Designing a minibinder for Trafficking protein particle complex subunit 2-like protein

The target is Trafficking protein particle complex subunit 2-like protein from Parabasalia.

Target sequence: MFAVIGSNNLLFSLEMPSIDPSAADKMYQYQFMLYSSLDALDFSDPTAFHECIDTVDSNNISAYVTAGKTVFLLVHPRKKSDSIKKFFKHVHKAYTELLMNPFYQVGSIIENEKFKNTVLECSNLITG

Starting binder sequence: SMNKKIKILKEAFKNRSPRVVIRLDIVEKSGDKSLLKQLLYRLKRKGSEFPPEIVFLVEEFIKILDN

The predicted pose of the binder on its target:
Amino acid sequence: MFAVIGSNNLLFSLEMPSIDPSAADKMYQYQFMLYSSLDALDFSDPTAFHECIDTVDSNNISAYVTAGKTVFLLVHPRKKSDSIKKFFKHVHKAYTELLMNPFYQVGSIIENEKFKNTVLECSNLITG
Amino acid sequence: SMNKKIKILKEAFKNRSPRVVIRLDIVEKSGDKSLLKQLLYRLKRKGSEFPPEIVFLVEEFIKILDN
């Protein structure tokens, strides 16, 4: 599962069966894990990419903290760090392009289809 | 009941930790007692971050769920 979390609200979520085939049956468990993992982030730390902020069962949670304190989260079965970093950088670029859209208000739910399709396409970068 | 405990916990954390309130909402929607236990044990582990009355409430609810 990939998620975008703003000021303590879920802005976007997407199941990624290609990365974790069992994700579809565990929506509440994944959402609970994602919010629990945020407790490990120190927002005074300027580091954007966090390889592993939490581990639950056989899965890692990786994070990308934007300058605006919006957090990208990925639940994955211990995929390679470099591929996850590439994924986050491409999704971050798509996110900054979304912020330039005059119809999008920062901190609102992301319903942009181009952003969703970019996230799906970028999921192919994740290897392990 | 579990829902009554969840409501008490939500009120206790409402102006202190929005992320705890969100997780309590997820527990309430799922009906999963194991998620509530996981949350309460995590809050107990961070007990130094909260006022003593909040820590006491968390510990009392853990005792009830462990029965």

All structures and outcomes here are computed rather than measured, with each verdict resting on a modelled interface.

What happens when the binder takes the change p.Arg23Tyr? It is predicted to impair binding. In the binder's second helix, Arg23 lies against target Phe32, Tyr35 and Ser36, hydrogen bonds to that serine and forms a salt bridge with target Asp39. The mutant cannot be placed reliably, but tyrosine removes the charge, and its rigid ring may fit poorly here. The starting design remains the parent sequence.

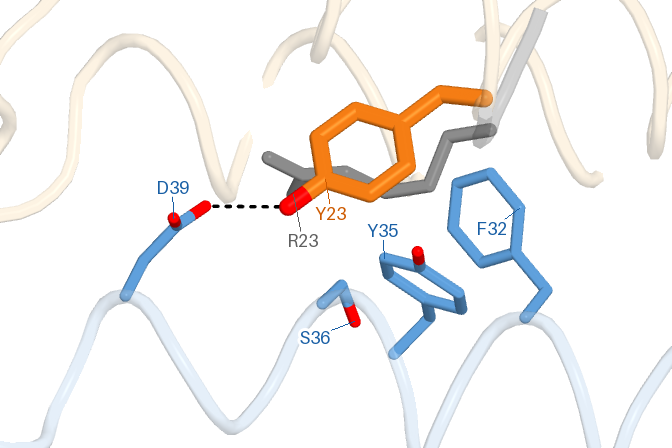
Binder change p.Arg23Tyr, with the old side chain gray, the new one orange, and target Phe32, Tyr35, Ser36 and Asp39 blue. Each close-up shows one of several predicted models, with close polar atoms joined by dashes; the text counts only contacts that most of the models share.

How does the binder fare with p.Ile26Phe and p.Leu35Phe together? Predicted affinity falls. Binder Ile26, in the second helix, nestles among target Tyr28, Gln31, Phe32 and Tyr35, while binder Leu35 reaches the same Phe32 from the third helix. The new contacts are uncertain. Two more rings may crowd this aromatic patch, though neither can be blamed alone.

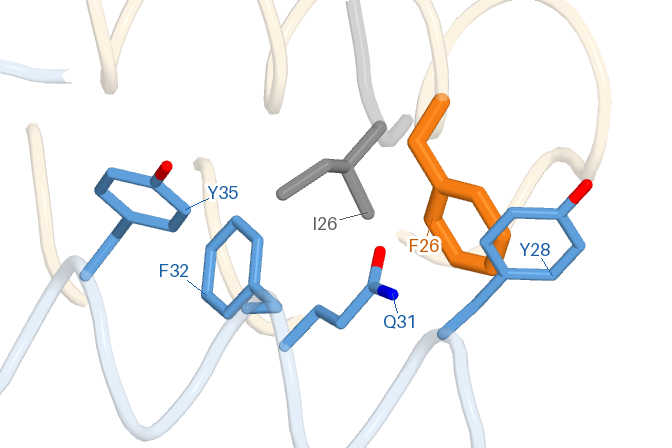
Change p.Ile26Phe, overlaid on the parent sequence's pose, with target Tyr28, Gln31, Phe32 and Tyr35.

What about the conservative pair p.Ile26Val and p.Arg42Lys? This mutant is expected to be a weaker binder, and its position on the target is unresolved. Arg42, in the binder's third helix, forms salt bridges with target Asp39 and Asp54. Lysine keeps the charge with less reach, while valine offers the target's aromatic patch less surface than isoleucine. Either loss could matter.

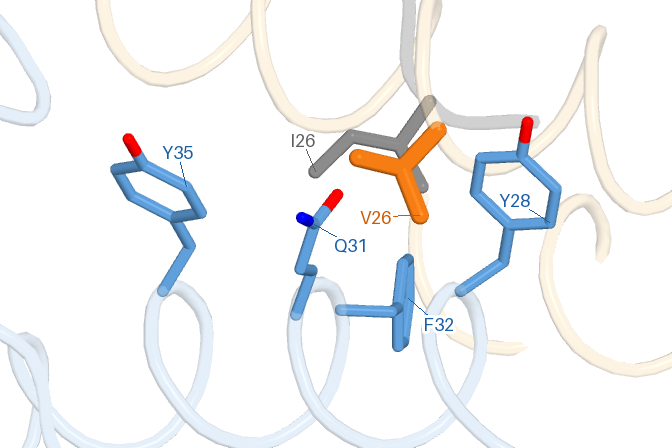
Change p.Ile26Val beside target Tyr28, Gln31, Phe32 and Tyr35.

What does p.Arg23Met do? It is predicted to improve binding. Binder Met23 still rests against target Phe32, Tyr35 and Ser36, although arginine's hydrogen bond and salt bridge are gone. Elsewhere, binder Arg19 picks up a salt bridge with target Asp39, and binder Leu35 and Gln38 gain contact with target Gln29 and Phe32, respectively. A flexible, nonpolar side chain plausibly suits the neighboring rings better than a charged or rigid one. This mutant becomes the parent sequence.

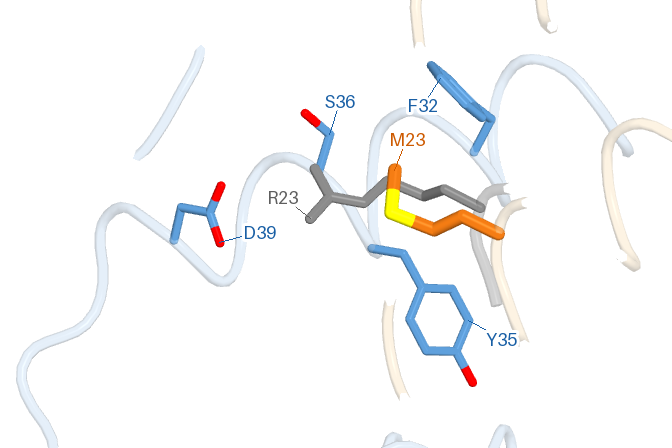
Change p.Arg23Met with target Phe32, Tyr35, Ser36 and Asp39.

With Met23 in place, what is the effect of p.Arg19Glu? Predicted affinity falls sharply. Arg19, in the binder's second helix, touches target Leu38 as well as pairing with Asp39. No dependable arrangement emerges for the mutant, but reversing the charge probably turns attraction to that aspartate into repulsion.

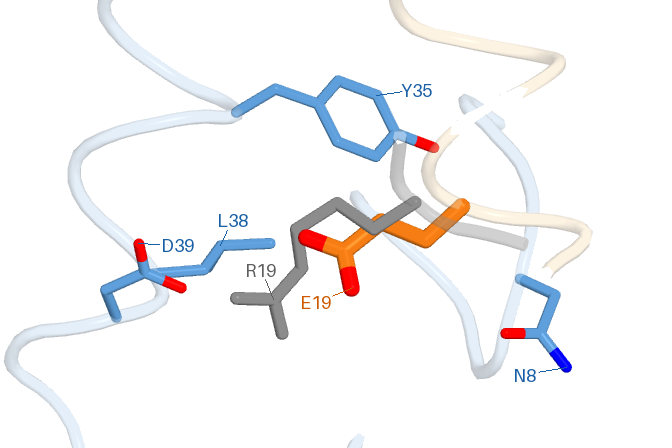
Change p.Arg19Glu near target Asn8, Tyr35, Leu38 and Asp39.

How do p.Arg19Tyr and p.Leu35Ile compare with the parent sequence? They are predicted to impair binding severely. Tyrosine cannot reproduce the salt bridge to target Asp39, and isoleucine branches closer to the backbone than leucine, which may spoil the fit against target Gln29 and Phe32. The modelled complex is too uncertain to confirm either idea.

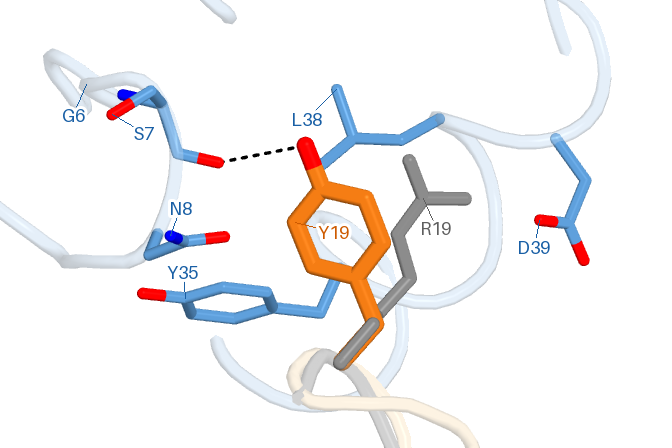
Change p.Arg19Tyr among target residues including Asn8, Tyr35, Leu38 and Asp39.

What follows from p.Asp32Asn with p.Arg42Glu? A weaker binder is expected. Asp32, in a binder loop, only grazes target Gln29, whereas binder Arg42 now lies against target Ser36 and pairs with Asp39. Placing glutamate near that aspartate seems the likelier problem, although the changes are not separated and their new contacts are unknown.

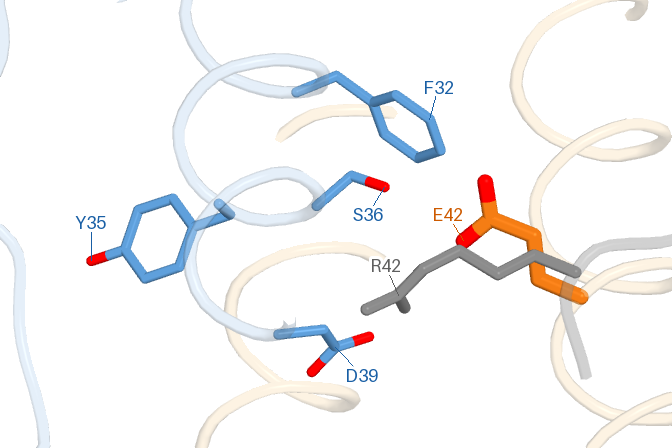
Change p.Arg42Glu facing target Phe32, Tyr35, Ser36 and Asp39.

What if p.Arg19Tyr is combined with p.Ile22Glu? Predicted affinity drops steeply, and the mutant has no trustworthy placement. Ile22, in the binder's second helix, sits against target Asn8 and Tyr35. Glutamate would bring a charge to that packed spot just as binder position 19 loses its salt bridge. Both mutants with Tyr19 fare badly, but each carries a second change.

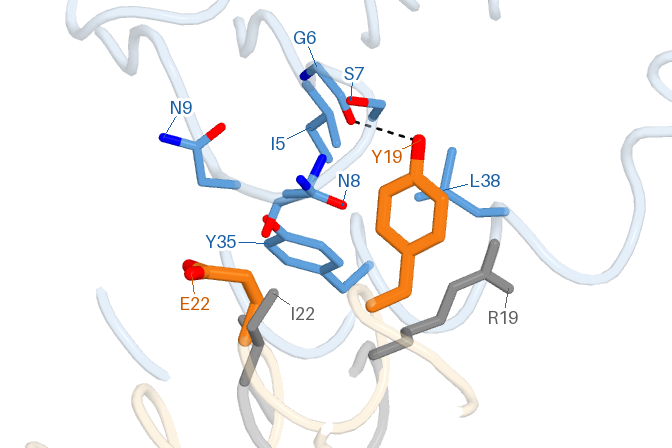
Changes p.Arg19Tyr and p.Ile22Glu with target residues including Asn8, Tyr35 and Leu38.

Where do p.Arg19Ile and p.Met23Gln leave the binder? Predicted affinity is about the same. Binder Ile19 meets target Tyr35 instead of Leu38 and Asp39. Binder Gln23 keeps contact with target Phe32 and Tyr35, and adds hydrogen bonds to Ser36 and to the backbone of Phe32. These gains may offset the lost salt bridge, so arginine appears replaceable at binder position 19. The parent sequence stays as it is.

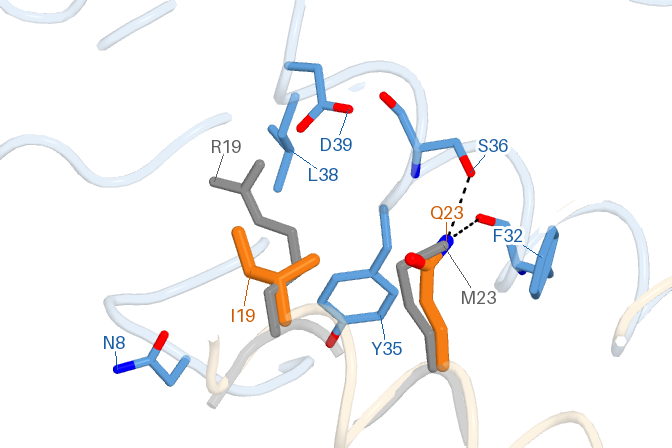
Changes p.Met23Gln and p.Arg19Ile with target Asn8, Phe32, Tyr35, Ser36, Leu38 and Asp39.

What is the result of p.Met23Tyr plus p.Lys29Asn? The mutant is expected to be a much weaker binder. Its contacts cannot be read reliably, but tyrosine may again be too bulky beside target Phe32, Tyr35 and Ser36, where slimmer arginine, methionine and glutamine all fit. Asparagine may also be too short to lie along target Tyr28 as Lys29 does from the binder's second helix.

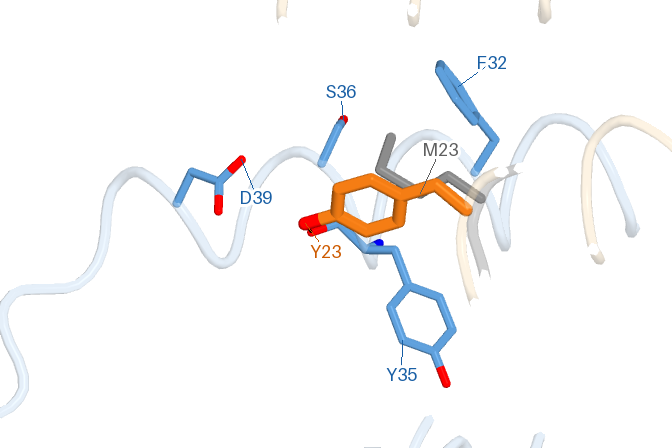
Change p.Met23Tyr beside target Phe32, Tyr35, Ser36 and Asp39.

How about two glutamines, p.Arg19Gln and p.Lys29Gln? Together they are predicted to impair binding. Both remove a positive charge, one from the partner of target Asp39 and the other from the side chain resting on target Tyr28. Either interaction could suffer, but the mutant's geometry is too doubtful to say which.

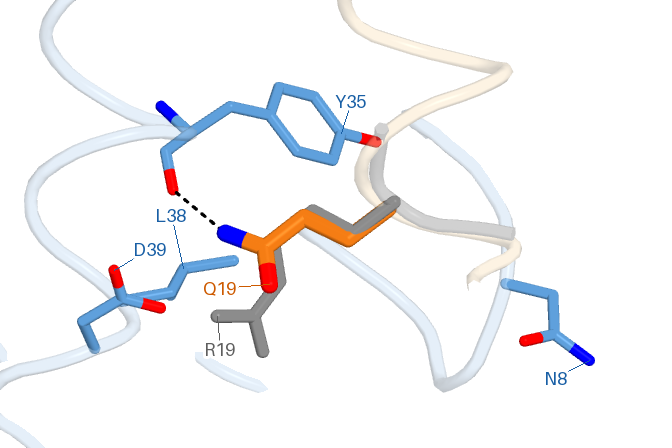
Change p.Arg19Gln near target Asn8, Tyr35, Leu38 and Asp39.

What comes of pairing p.Arg19Ile with p.Arg42Lys? Binding is predicted to be essentially unchanged. Binder Ile19 gives up the salt bridge and only brushes target Asn8, Tyr35 and Leu38. Binder Lys42 preserves arginine's contact with target Ser36 and its salt bridge to Asp39, adding a hydrogen bond to the serine's backbone. This tolerance hints that valine was the costlier change in the earlier p.Ile26Val and p.Arg42Lys mutant, though the backgrounds differ. Neither change is carried forward.

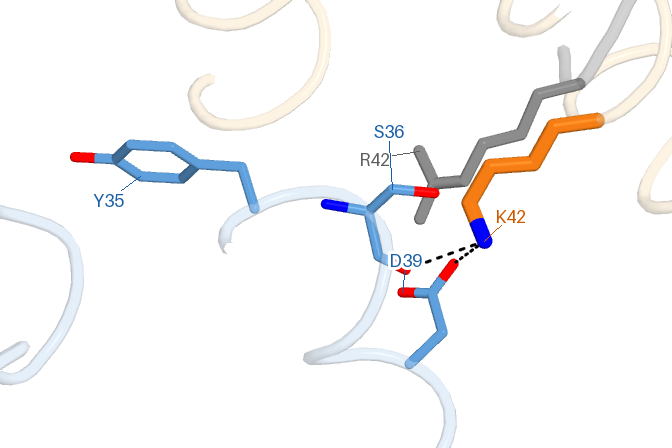
Change p.Arg42Lys with target Tyr35, Ser36 and Asp39.

How does the binder respond to p.Val27Pro and p.Leu35Arg? Its predicted affinity falls a long way. Binder Val27 and Leu35 both touch target Phe32 in the parent sequence. With no credible structure for the mutant complex, the explanation rests on general chemistry: proline tends to disrupt a helix, here the binder's second, and arginine brings charge into a hydrophobic contact.

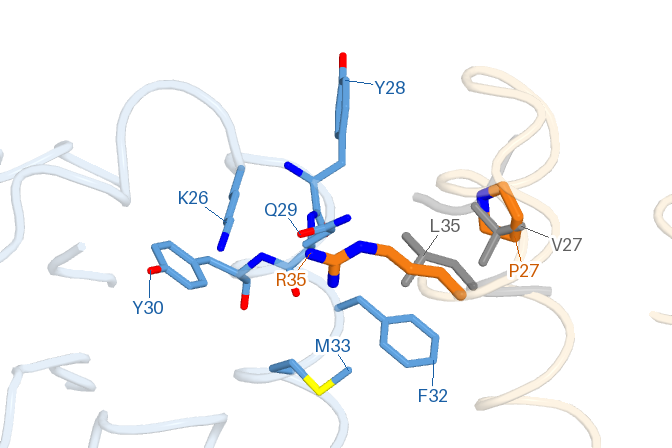
Changes p.Leu35Arg and p.Val27Pro, overlaid on the parent sequence's pose, with target residues including Tyr28, Gln29, Phe32 and Met33.

What do p.Lys29Tyr and p.Asp32Arg do together? They are expected to make a far weaker binder. In the parent sequence, binder Lys29 leans on target Tyr28 and binder Asp32 scarcely reaches target Gln29. The mutant adds a ring and reverses a loop charge, and where it would sit is unclear. These modest contacts do not explain so large an effect.

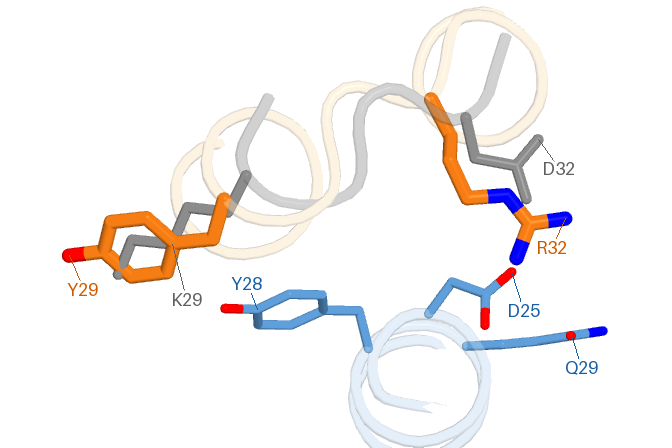
Changes p.Lys29Tyr and p.Asp32Arg near target Asp25, Tyr28 and Gln29.

What happens with p.Ile22Ala and p.Arg42Tyr? Predicted affinity rises. Binder Ala22 keeps contact with target Tyr35 but lets go of Asn8. Binder Tyr42 lies against target Ser36 and Asp39, replacing the salt bridge to that aspartate with a hydrogen bond. Binder Arg19 also gains contact with target Tyr35, and binder Leu35 with target Tyr28. The small alanine may let the helices settle while tyrosine supplies both surface and a polar partner, but neither change is tested alone. Both enter the parent sequence.

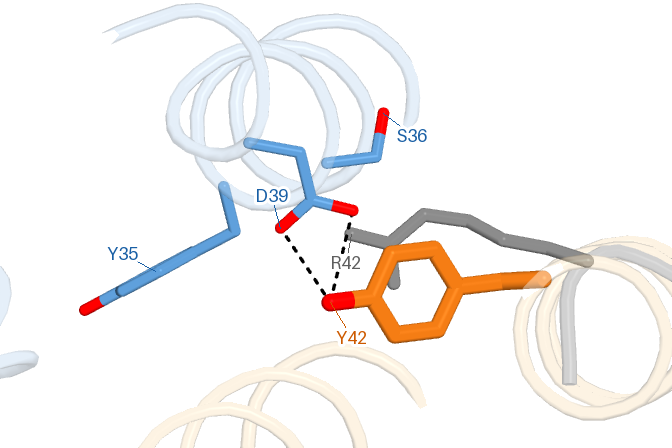
Change p.Arg42Tyr beside target Tyr35, Ser36 and Asp39.

What is the effect of p.Pro18Gly with p.Leu39Ala? The pair is predicted to improve binding. In the binder's second helix, Pro18 rests on target Asn8, which Gly18 only skims. In its third helix, Ala39 touches target Phe32, as leucine did. Binder Arg19 exchanges its hydrogen bond to target Asn8 for one made through its own backbone. Smaller residues may allow a subtle repositioning, though the contacts do not clearly explain the gain or assign it to either change. Both are kept.

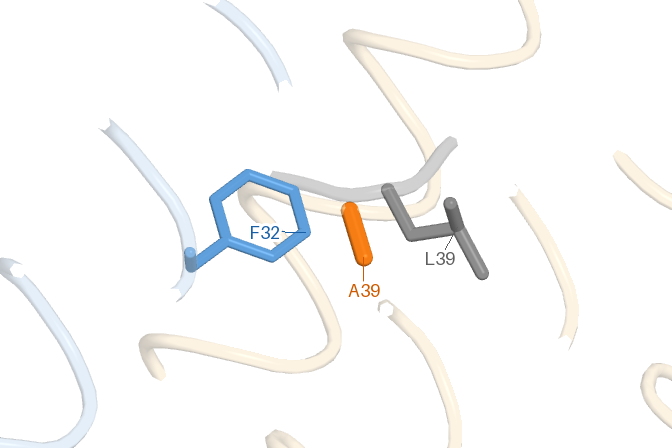
Change p.Leu39Ala next to target Phe32.

The best design overall combines p.Pro18Gly, p.Ile22Ala, p.Arg23Met, p.Leu39Ala and p.Arg42Tyr. Its interface is modelled with confidence, and it is expected to be a far stronger binder than the starting design.

Final binder sequence: SMNKKIKILKEAFKNRSGRVVAMLDIVEKSGDKSLLKQALYYLKRKGSEFPPEIVFLVEEFIKILDN

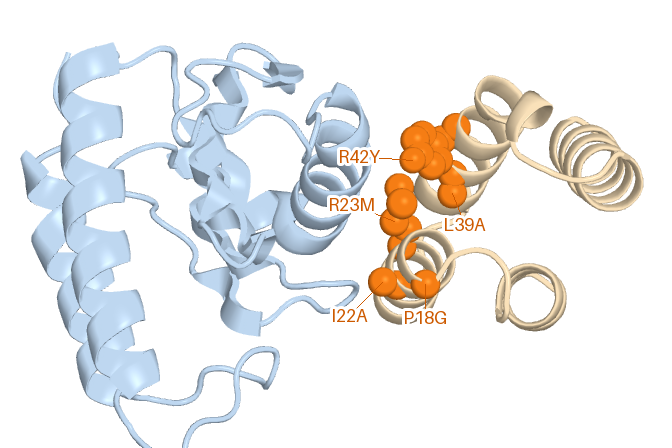
The whole final complex, with the target pale blue, the binder pale orange and side chains that differ from the start as orange spheres.

The predictions favor a binder that covers target Tyr28, Phe32 and Tyr35 with mostly nonpolar, nonaromatic side chains. On the binder, Met23, Ile26, Val27 and Leu35 form this core, bordered by Lys29, Ser30 and Gln38. Binder position 23 does best with a slim, flexible, uncharged residue, and small residues are favored at 18, 22 and 39 in the combinations tried.

Around target Asp39, the predictions favor positive charges or hydrogen bond donors, supplied by binder Arg19, Tyr42 and Lys46, the last of which is never varied. Isoleucine at 19 and lysine at 42 are tolerated in some pairings. On the binder, the clearest things to avoid are glutamate at 19 and tyrosine at 23. Paired changes also argue, less directly, against glutamate at 22 or 42, tyrosine at 19, proline at 27, and replacing Ile26, Lys29, Asp32 or Leu35.